Interviewer: The target is a MoaD/ThiS family protein from Lutispora.

Target sequence: MVKVRFFGMIRMKIKESSLEIEADSVSELLKKLPMMFAEIAPADLKNCIIYVNGTDIVKLKLYGTALKEGDEVQVFSPVAGG

Starting nanobody: QVQLVESVGGLVQPGDSLRLSCAASGPTSSILIMAWFRQVPGKEREFVSHISKYGATKYADSVEGRFTISRDSAKRTVYLQMNTLAPEDTAAYYCAAALRLRGLALRPEDFDSWGQGTLVTVSS

Computed backbone of the complex, before any changes:
């Protein structure tokens, strides 16, 4: 299980600050979020800043970054308008 | 130890509607996804629809627009409203529950608990 923490607009759209979810990659994780929350569309995830265990995925393998049991993922969405 | 009990199915005519229900008992607050699958003898169980704890829904292409999945306010009972039924909808319908989100919750192996199944027959 991977622990996911939500920040910004995505956190405002859902009532959960965190979620435990099974995913082998960041890409898989992001595909699962719209499955769970009707308020989240894939477009809402498009420009999110994503950290895996404190490291920005731009310094890893981007959406192909592998995830394992116990990893923590932080998803920061920009607030609309600015 | 989630237990699932489907409503009685039925024999209907083409074009008819039928509503199935699935009552969950046990630690139901742990359920993340409830789903309907169906099975024709000699074939694998086929995904029909699912609904998440938070209200997101998914439908198989073959039923989208005709079937609607919903749940009650306590999230203990899931319904499948089946409209415009056709002979190809004849199958044993199974309710399923997942306590963890595995894959995309579209395959039978993604689910932890199953009902006994209920037969829906659409006559020719």
């Amino acid at each position: 299980m991977v622990k996911v923490r939500f920040f910004g607009m995505i956190r405002m759209k859902i009532k959960e600050s965190s979620l435990e979810i099974e995913a082998d990659s960041v890409s898989e994780l992001l595909k699962k979020l719209p499955m769970m929350f009707a308020e989240i569309a894939p477009a809402d995830l498009k420009n999110c800043i994503i950290y895996v265990n404190g490291t920005d995925i731009v310094k890893l393998k981007l959406y192909g970054t592998a995830l394992k049991e116990g990893d923590e993922v932080q998803v920061f969405s920009p607030v609309a308008g600015g | 130890q989630v237990q699932l009990v489907e409503s009685v199915g039925g024999l209907v005519q083409p074009g008819d509607s039928l509503r199935l229900s699935c009552a969950a008992s046990g630690p139901t607050s742990s359920i993340l996804i409830m789903a309907w699958f169906r099975q024709v003898p000699g074939k694998e169980r086929e995904f029909v629809s699912h609904i998440s704890k938070y209200g997101a829904t998914k439908y198989a292409d073959s039923v989208e627009g005709r079937f609607t999945i919903s749940r009650d306010s306590a999230k203990r009972t899931v319904y499948l409203q089946m409209n415009t039924l056709a002979p190809e909808d004849t199958a044993a319908y199974y309710c399923a529950a997942a306590l963890r989100l595995r894959g995309l919750a579209l395959r039978p192996e993604d689910f932890d608990s199953w009902g006994q199944g209920t037969l829906v027959t659409v006559s020719s």

Every structure and outcome here is predicted, and none rests on a measurement.

What does L101Y do in the binder's CDR3 loop?

Designer: It is expected to hurt. Neither the starting leucine version nor the bulkier tyrosine mutant has a reliable modelled position on the target, so contacts cannot say why.

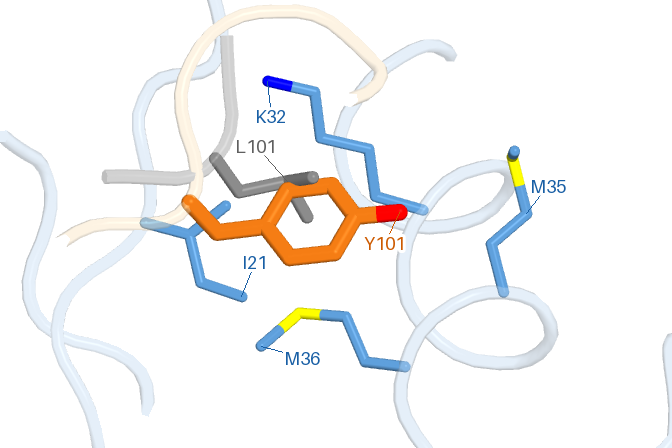
L101Y with target I21, K32, M35 and M36, showing the old side chain in gray, the new in orange and target residues in blue. Each close-up shows one of several predicted models, with close polar atoms joined by dashes; the text follows the consensus of the predictions, so the two can differ.

Interviewer: What about Y54F+G103S, in CDR2 and CDR3?

Designer: This mutant outperforms in silico and becomes the parent sequence. A defined interface appears, with F54 against target E16, M36 and F37, while S103 only grazes target K32. Dropping tyrosine's hydroxyl plausibly suits that largely nonpolar patch, though neither mutation is tested alone here.

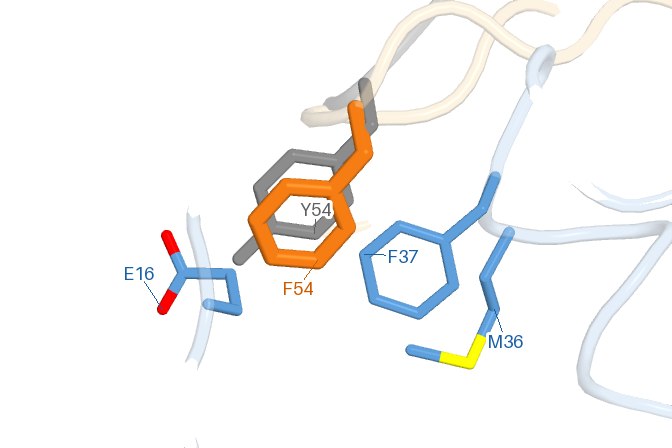
Y54F with target E16, M36 and F37.

Interviewer: How does L104F+L106I fare in CDR3?

Designer: The calculation disfavors it. In the parent sequence, L104 lies against target K31, K32 and M35, and L106 also meets M35. The replacements are still hydrophobic, yet the binder's placement becomes uncertain, suggesting that shape matters here.

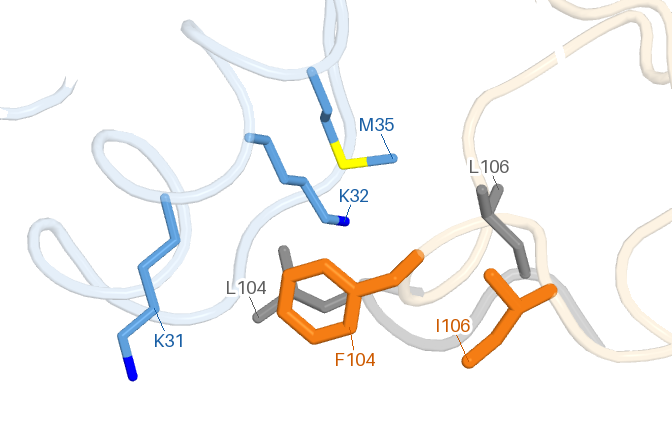
L104F+L106I with target K31, K32 and M35.

Interviewer: And S52D+F54M+L104F?

Designer: It is strongly disfavored, leaving no dependable complex. In CDR2, S52 normally rests on target M36 and hydrogen-bonds to its backbone. A charged aspartate may fit poorly there, and methionine lacks F54's flat ring, but the blame cannot be divided among the mutations.

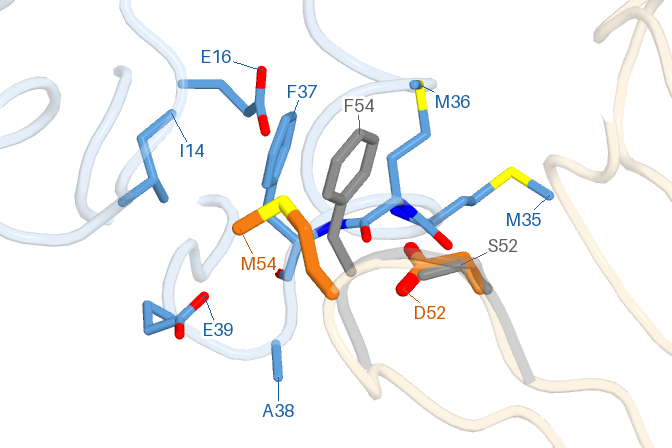
S52D+F54M laid onto the parent's pose, with target E16, M35, M36, F37 and A38.

Interviewer: What happens with L32I+L104Y+L106I?

Designer: It underperforms in silico. Binder L32, in CDR1, contacts target M36, while the other two leucines meet target M35. Reshaping all three may disturb the fit around these methionines, but the mutant's geometry is too uncertain to tell.

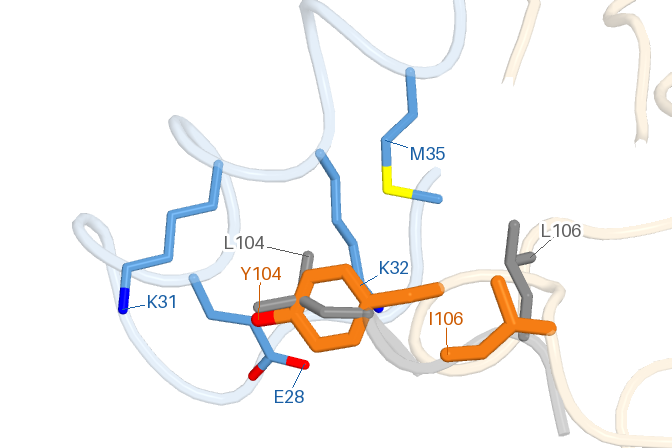
L104Y+L106I with target E28, K31, K32 and M35.

Interviewer: What does L104F do alone?

Designer: It is expected to hurt. The ring keeps leucine's partners, target K31, K32 and M35. Nearby, binder L101 reaches target I21 and the S103 backbone gains a hydrogen bond to target K32, but L106 leaves target M35. That mixed exchange does not clearly explain the decline.

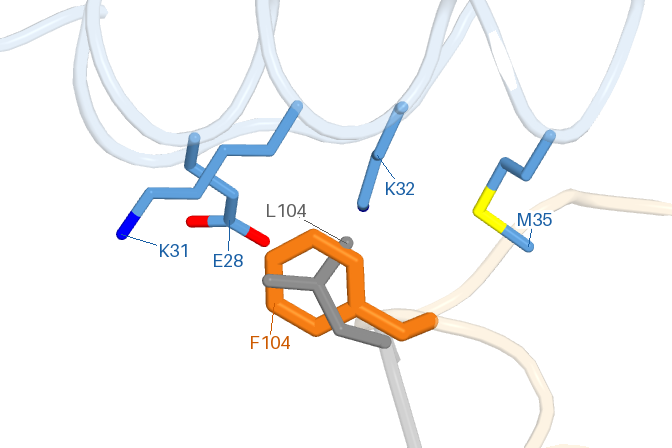
L104F with target E28, K31, K32 and M35.

Interviewer: And L104S?

Designer: It comes out about level, so the parent sequence stays. The small, polar serine retains target K31 but gives up K32 and M35. Leucine's extra packing seems to contribute little in this version of the loop.

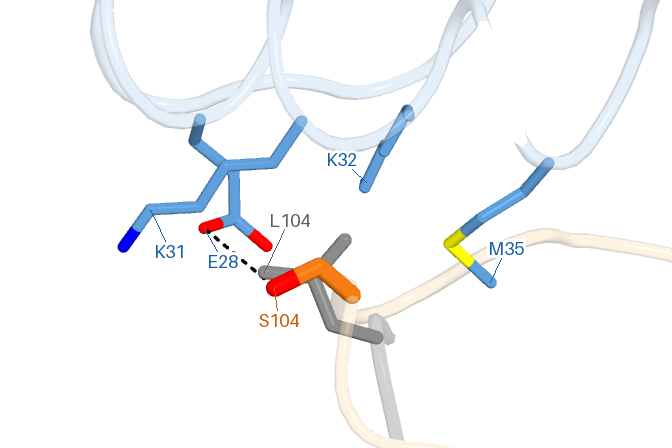
L104S with target E28, K31, K32 and M35.

Interviewer: How about A56Y+L101I?

Designer: It underperforms by a wide margin in silico, with no trustworthy placement. A56, in CDR2, nestles against target M35, M36 and F37, where tyrosine may be too large. L101 contacts target K32, M35 and M36, and its backbone hydrogen bond to K32 could suffer from isoleucine's branching near the main chain. Either mutation could be responsible.

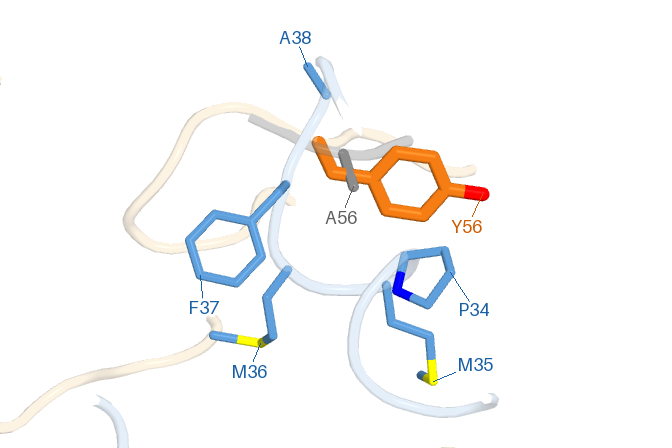
A56Y with target P34, M35, M36, F37 and A38.

Interviewer: What does R102Y do in CDR3?

Designer: The prediction is essentially unchanged, and arginine stays. Both side chains merely brush target E22 and K32, which may be why trading a positive charge for an aromatic ring matters so little.

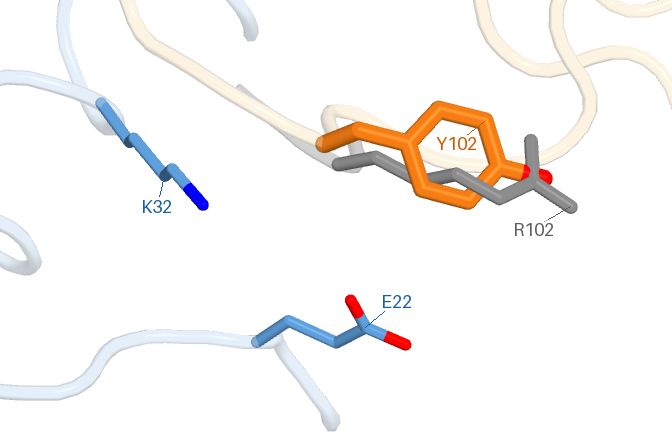
R102Y with target E22 and K32.

Interviewer: And G55Y+R100P+S103T?

Designer: This is expected to hurt badly, and the interface is no longer well defined. In CDR3, R100 forms a salt bridge with target E22, and proline removes that charge while restricting the backbone. G55, in CDR2, only skims target M36 and A38, and S103 is similarly peripheral, but enlarging either could also strain its loop.

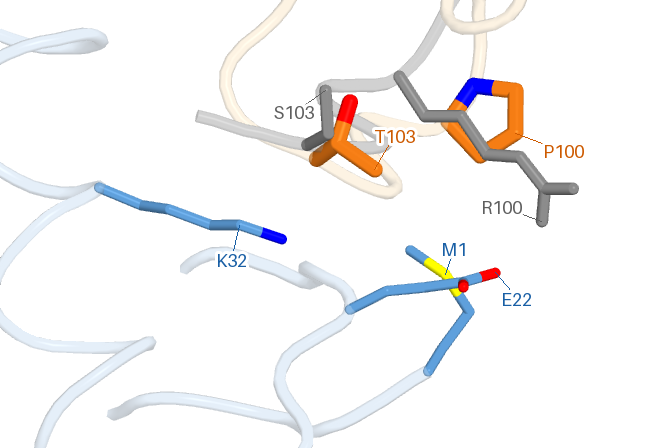
R100P+S103T with target M1, E22 and K32.

Interviewer: What about L101G+L104F+A105G, all in CDR3?

Designer: The calculation favors it, making it the new parent sequence. G101 gives up leucine's packing but keeps the backbone hydrogen bond to target K32. F104 covers target K31, K32 and M35, while position 105 has no lasting contact before or after.

Elsewhere, binder L32, I33 and F54 gain target I21, M35 and L19, respectively, as binder A56 and L106 lose M35. Since L104F alone is disfavored, the glycines may supply room or flexibility that lets the ring and neighboring loops settle.

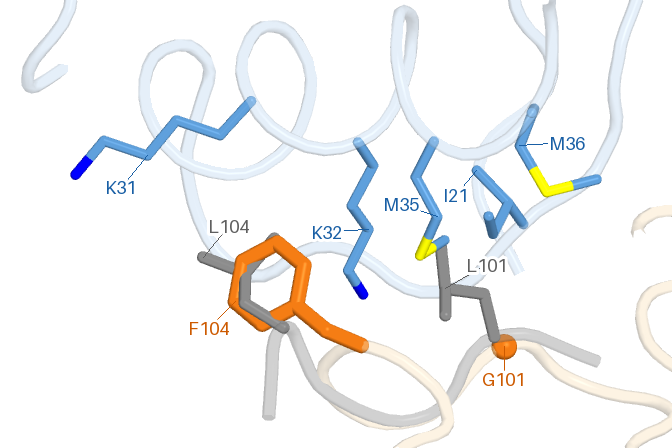
L101G+L104F with target I21, K31, K32, M35 and M36.

Interviewer: How does L99I fare, earlier in CDR3?

Designer: It is expected to help and is carried forward. Either residue makes only glancing contact with target M1, so the interface offers no explanation. Isoleucine's branching might steady the loop.

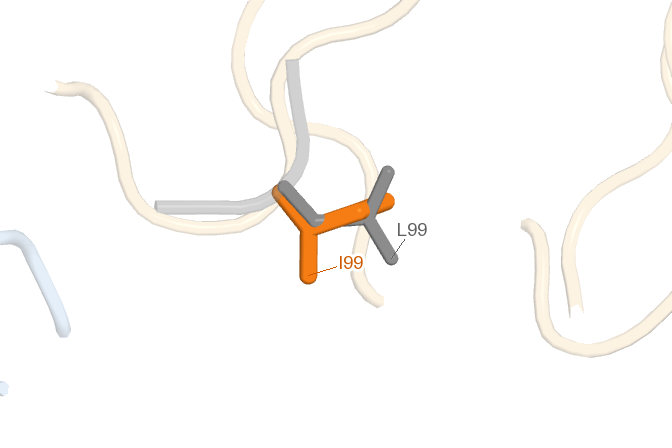
L99I, with no target residue near enough to draw.

Interviewer: And S103G?

Designer: It outperforms in silico and joins the parent sequence, restoring the starting residue. Serine and glycine both hydrogen-bond to target K32 through the backbone, so that bond needs no side chain. Glycine may let the loop turn more comfortably.

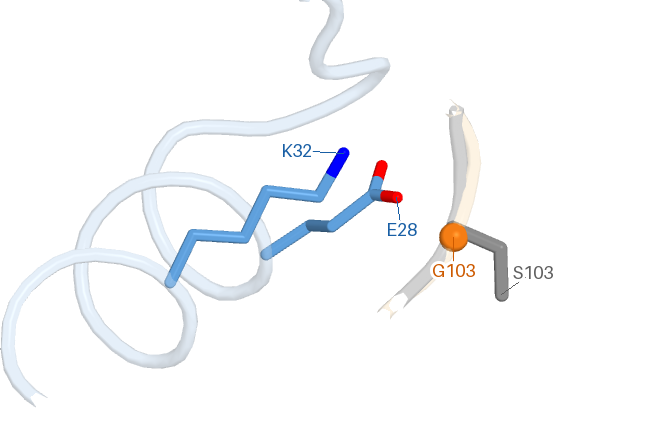
S103G with target E28 and K32.

Interviewer: What happens with S52V+F54Y+F104E?

Designer: The calculation heavily disfavors it and cannot place the binder reliably. Valine lacks the hydroxyl that S52 can offer the target M36 backbone. Tyrosine adds a polar group where F54 meets target E16, L19, M36 and F37. Glutamate might seem to suit target K31 and K32, but it sacrifices a ring lying against those lysines and M35. Any of these may contribute.

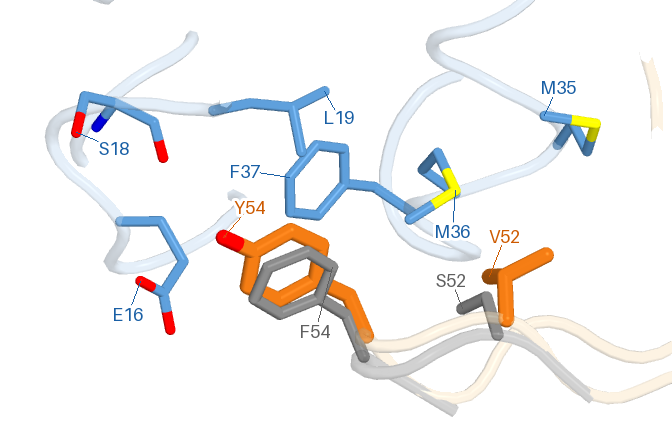
S52V+F54Y laid onto the parent's pose, with target E16, L19, M36 and F37.

Interviewer: How about A56G+R100T?

Designer: It underperforms in silico. T100 keeps its packing with target M1 and E22 and its main-chain hydrogen bond to E22, but loses arginine's salt bridges to target E22 and E69. Alanine's snug contact with target M36, F37 and A38 gives way to faint touches from G56. Both losses could matter, and a new contact between binder H50 and target M35 apparently does not compensate.

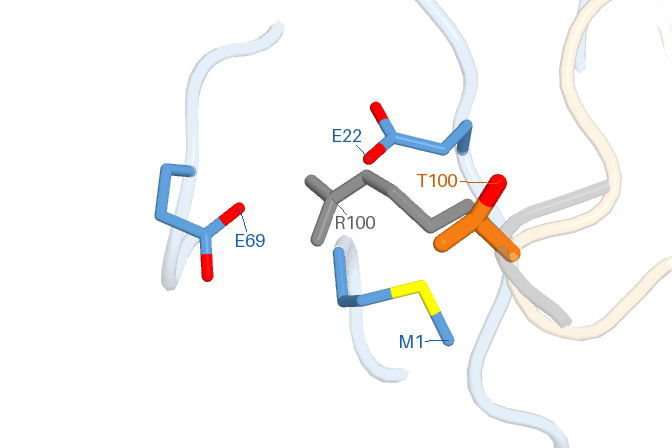
R100T with target M1, E22 and E69.

Interviewer: And L32F+F104I?

Designer: It is expected to hurt greatly. F32 keeps target M36 but trades I21 for M1, while I104 retains phenylalanine's partners. Binder K58 gains target M35, but R100 loses its packing with target M1, its backbone bond to E22 and its salt bridge to E69. The larger F32 may crowd R100 aside, although its effect is not isolated.

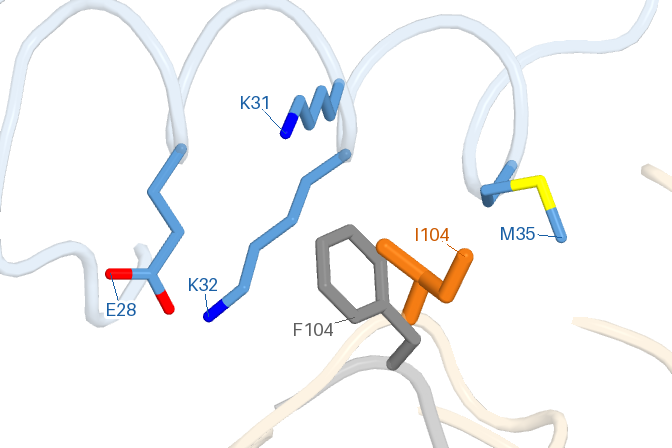
F104I with target E28, K31, K32 and M35.

Interviewer: Which design is best overall?

Designer: The one carrying Y54F+L99I+L101G+L104F+A105G. It far outperforms the start in silico and has a confidently predicted interface.

Final sequence: QVQLVESVGGLVQPGDSLRLSCAASGPTSSILIMAWFRQVPGKEREFVSHISKFGATKYADSVEGRFTISRDSAKRTVYLQMNTLAPEDTAAYYCAAAIRGRGFGLRPEDFDSWGQGTLVTVSS

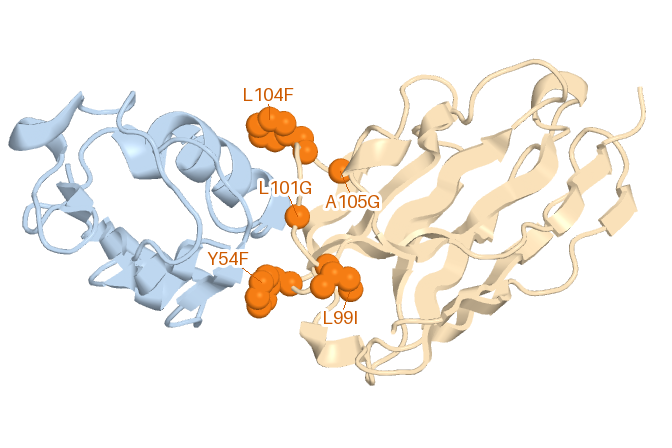
The final complex, with the target pale blue, the binder pale orange and side chains that differ from the start as orange spheres.

Interviewer: What does this target want from a binder?

Designer: The predictions favor close nonpolar packing around target M35, M36 and F37, supplied by binder L32, I33, an aromatic F54 and a small A56, with S52 hydrogen-bonding to the target backbone. In CDR3, they favor a positive R100 facing target E22 and E69, isoleucine at 99, and glycines at 101 and 103 whose backbones bond to target K32. F104 against target K31, K32 and M35 is favored when it arrives with G101 and G105.

The combinations to avoid include added bulk at binder positions 32 or 56, a replacement for S52 or F54, or loss of the charge at 100. Those warnings come from mutants with several changes, so each individual cause remains an inference.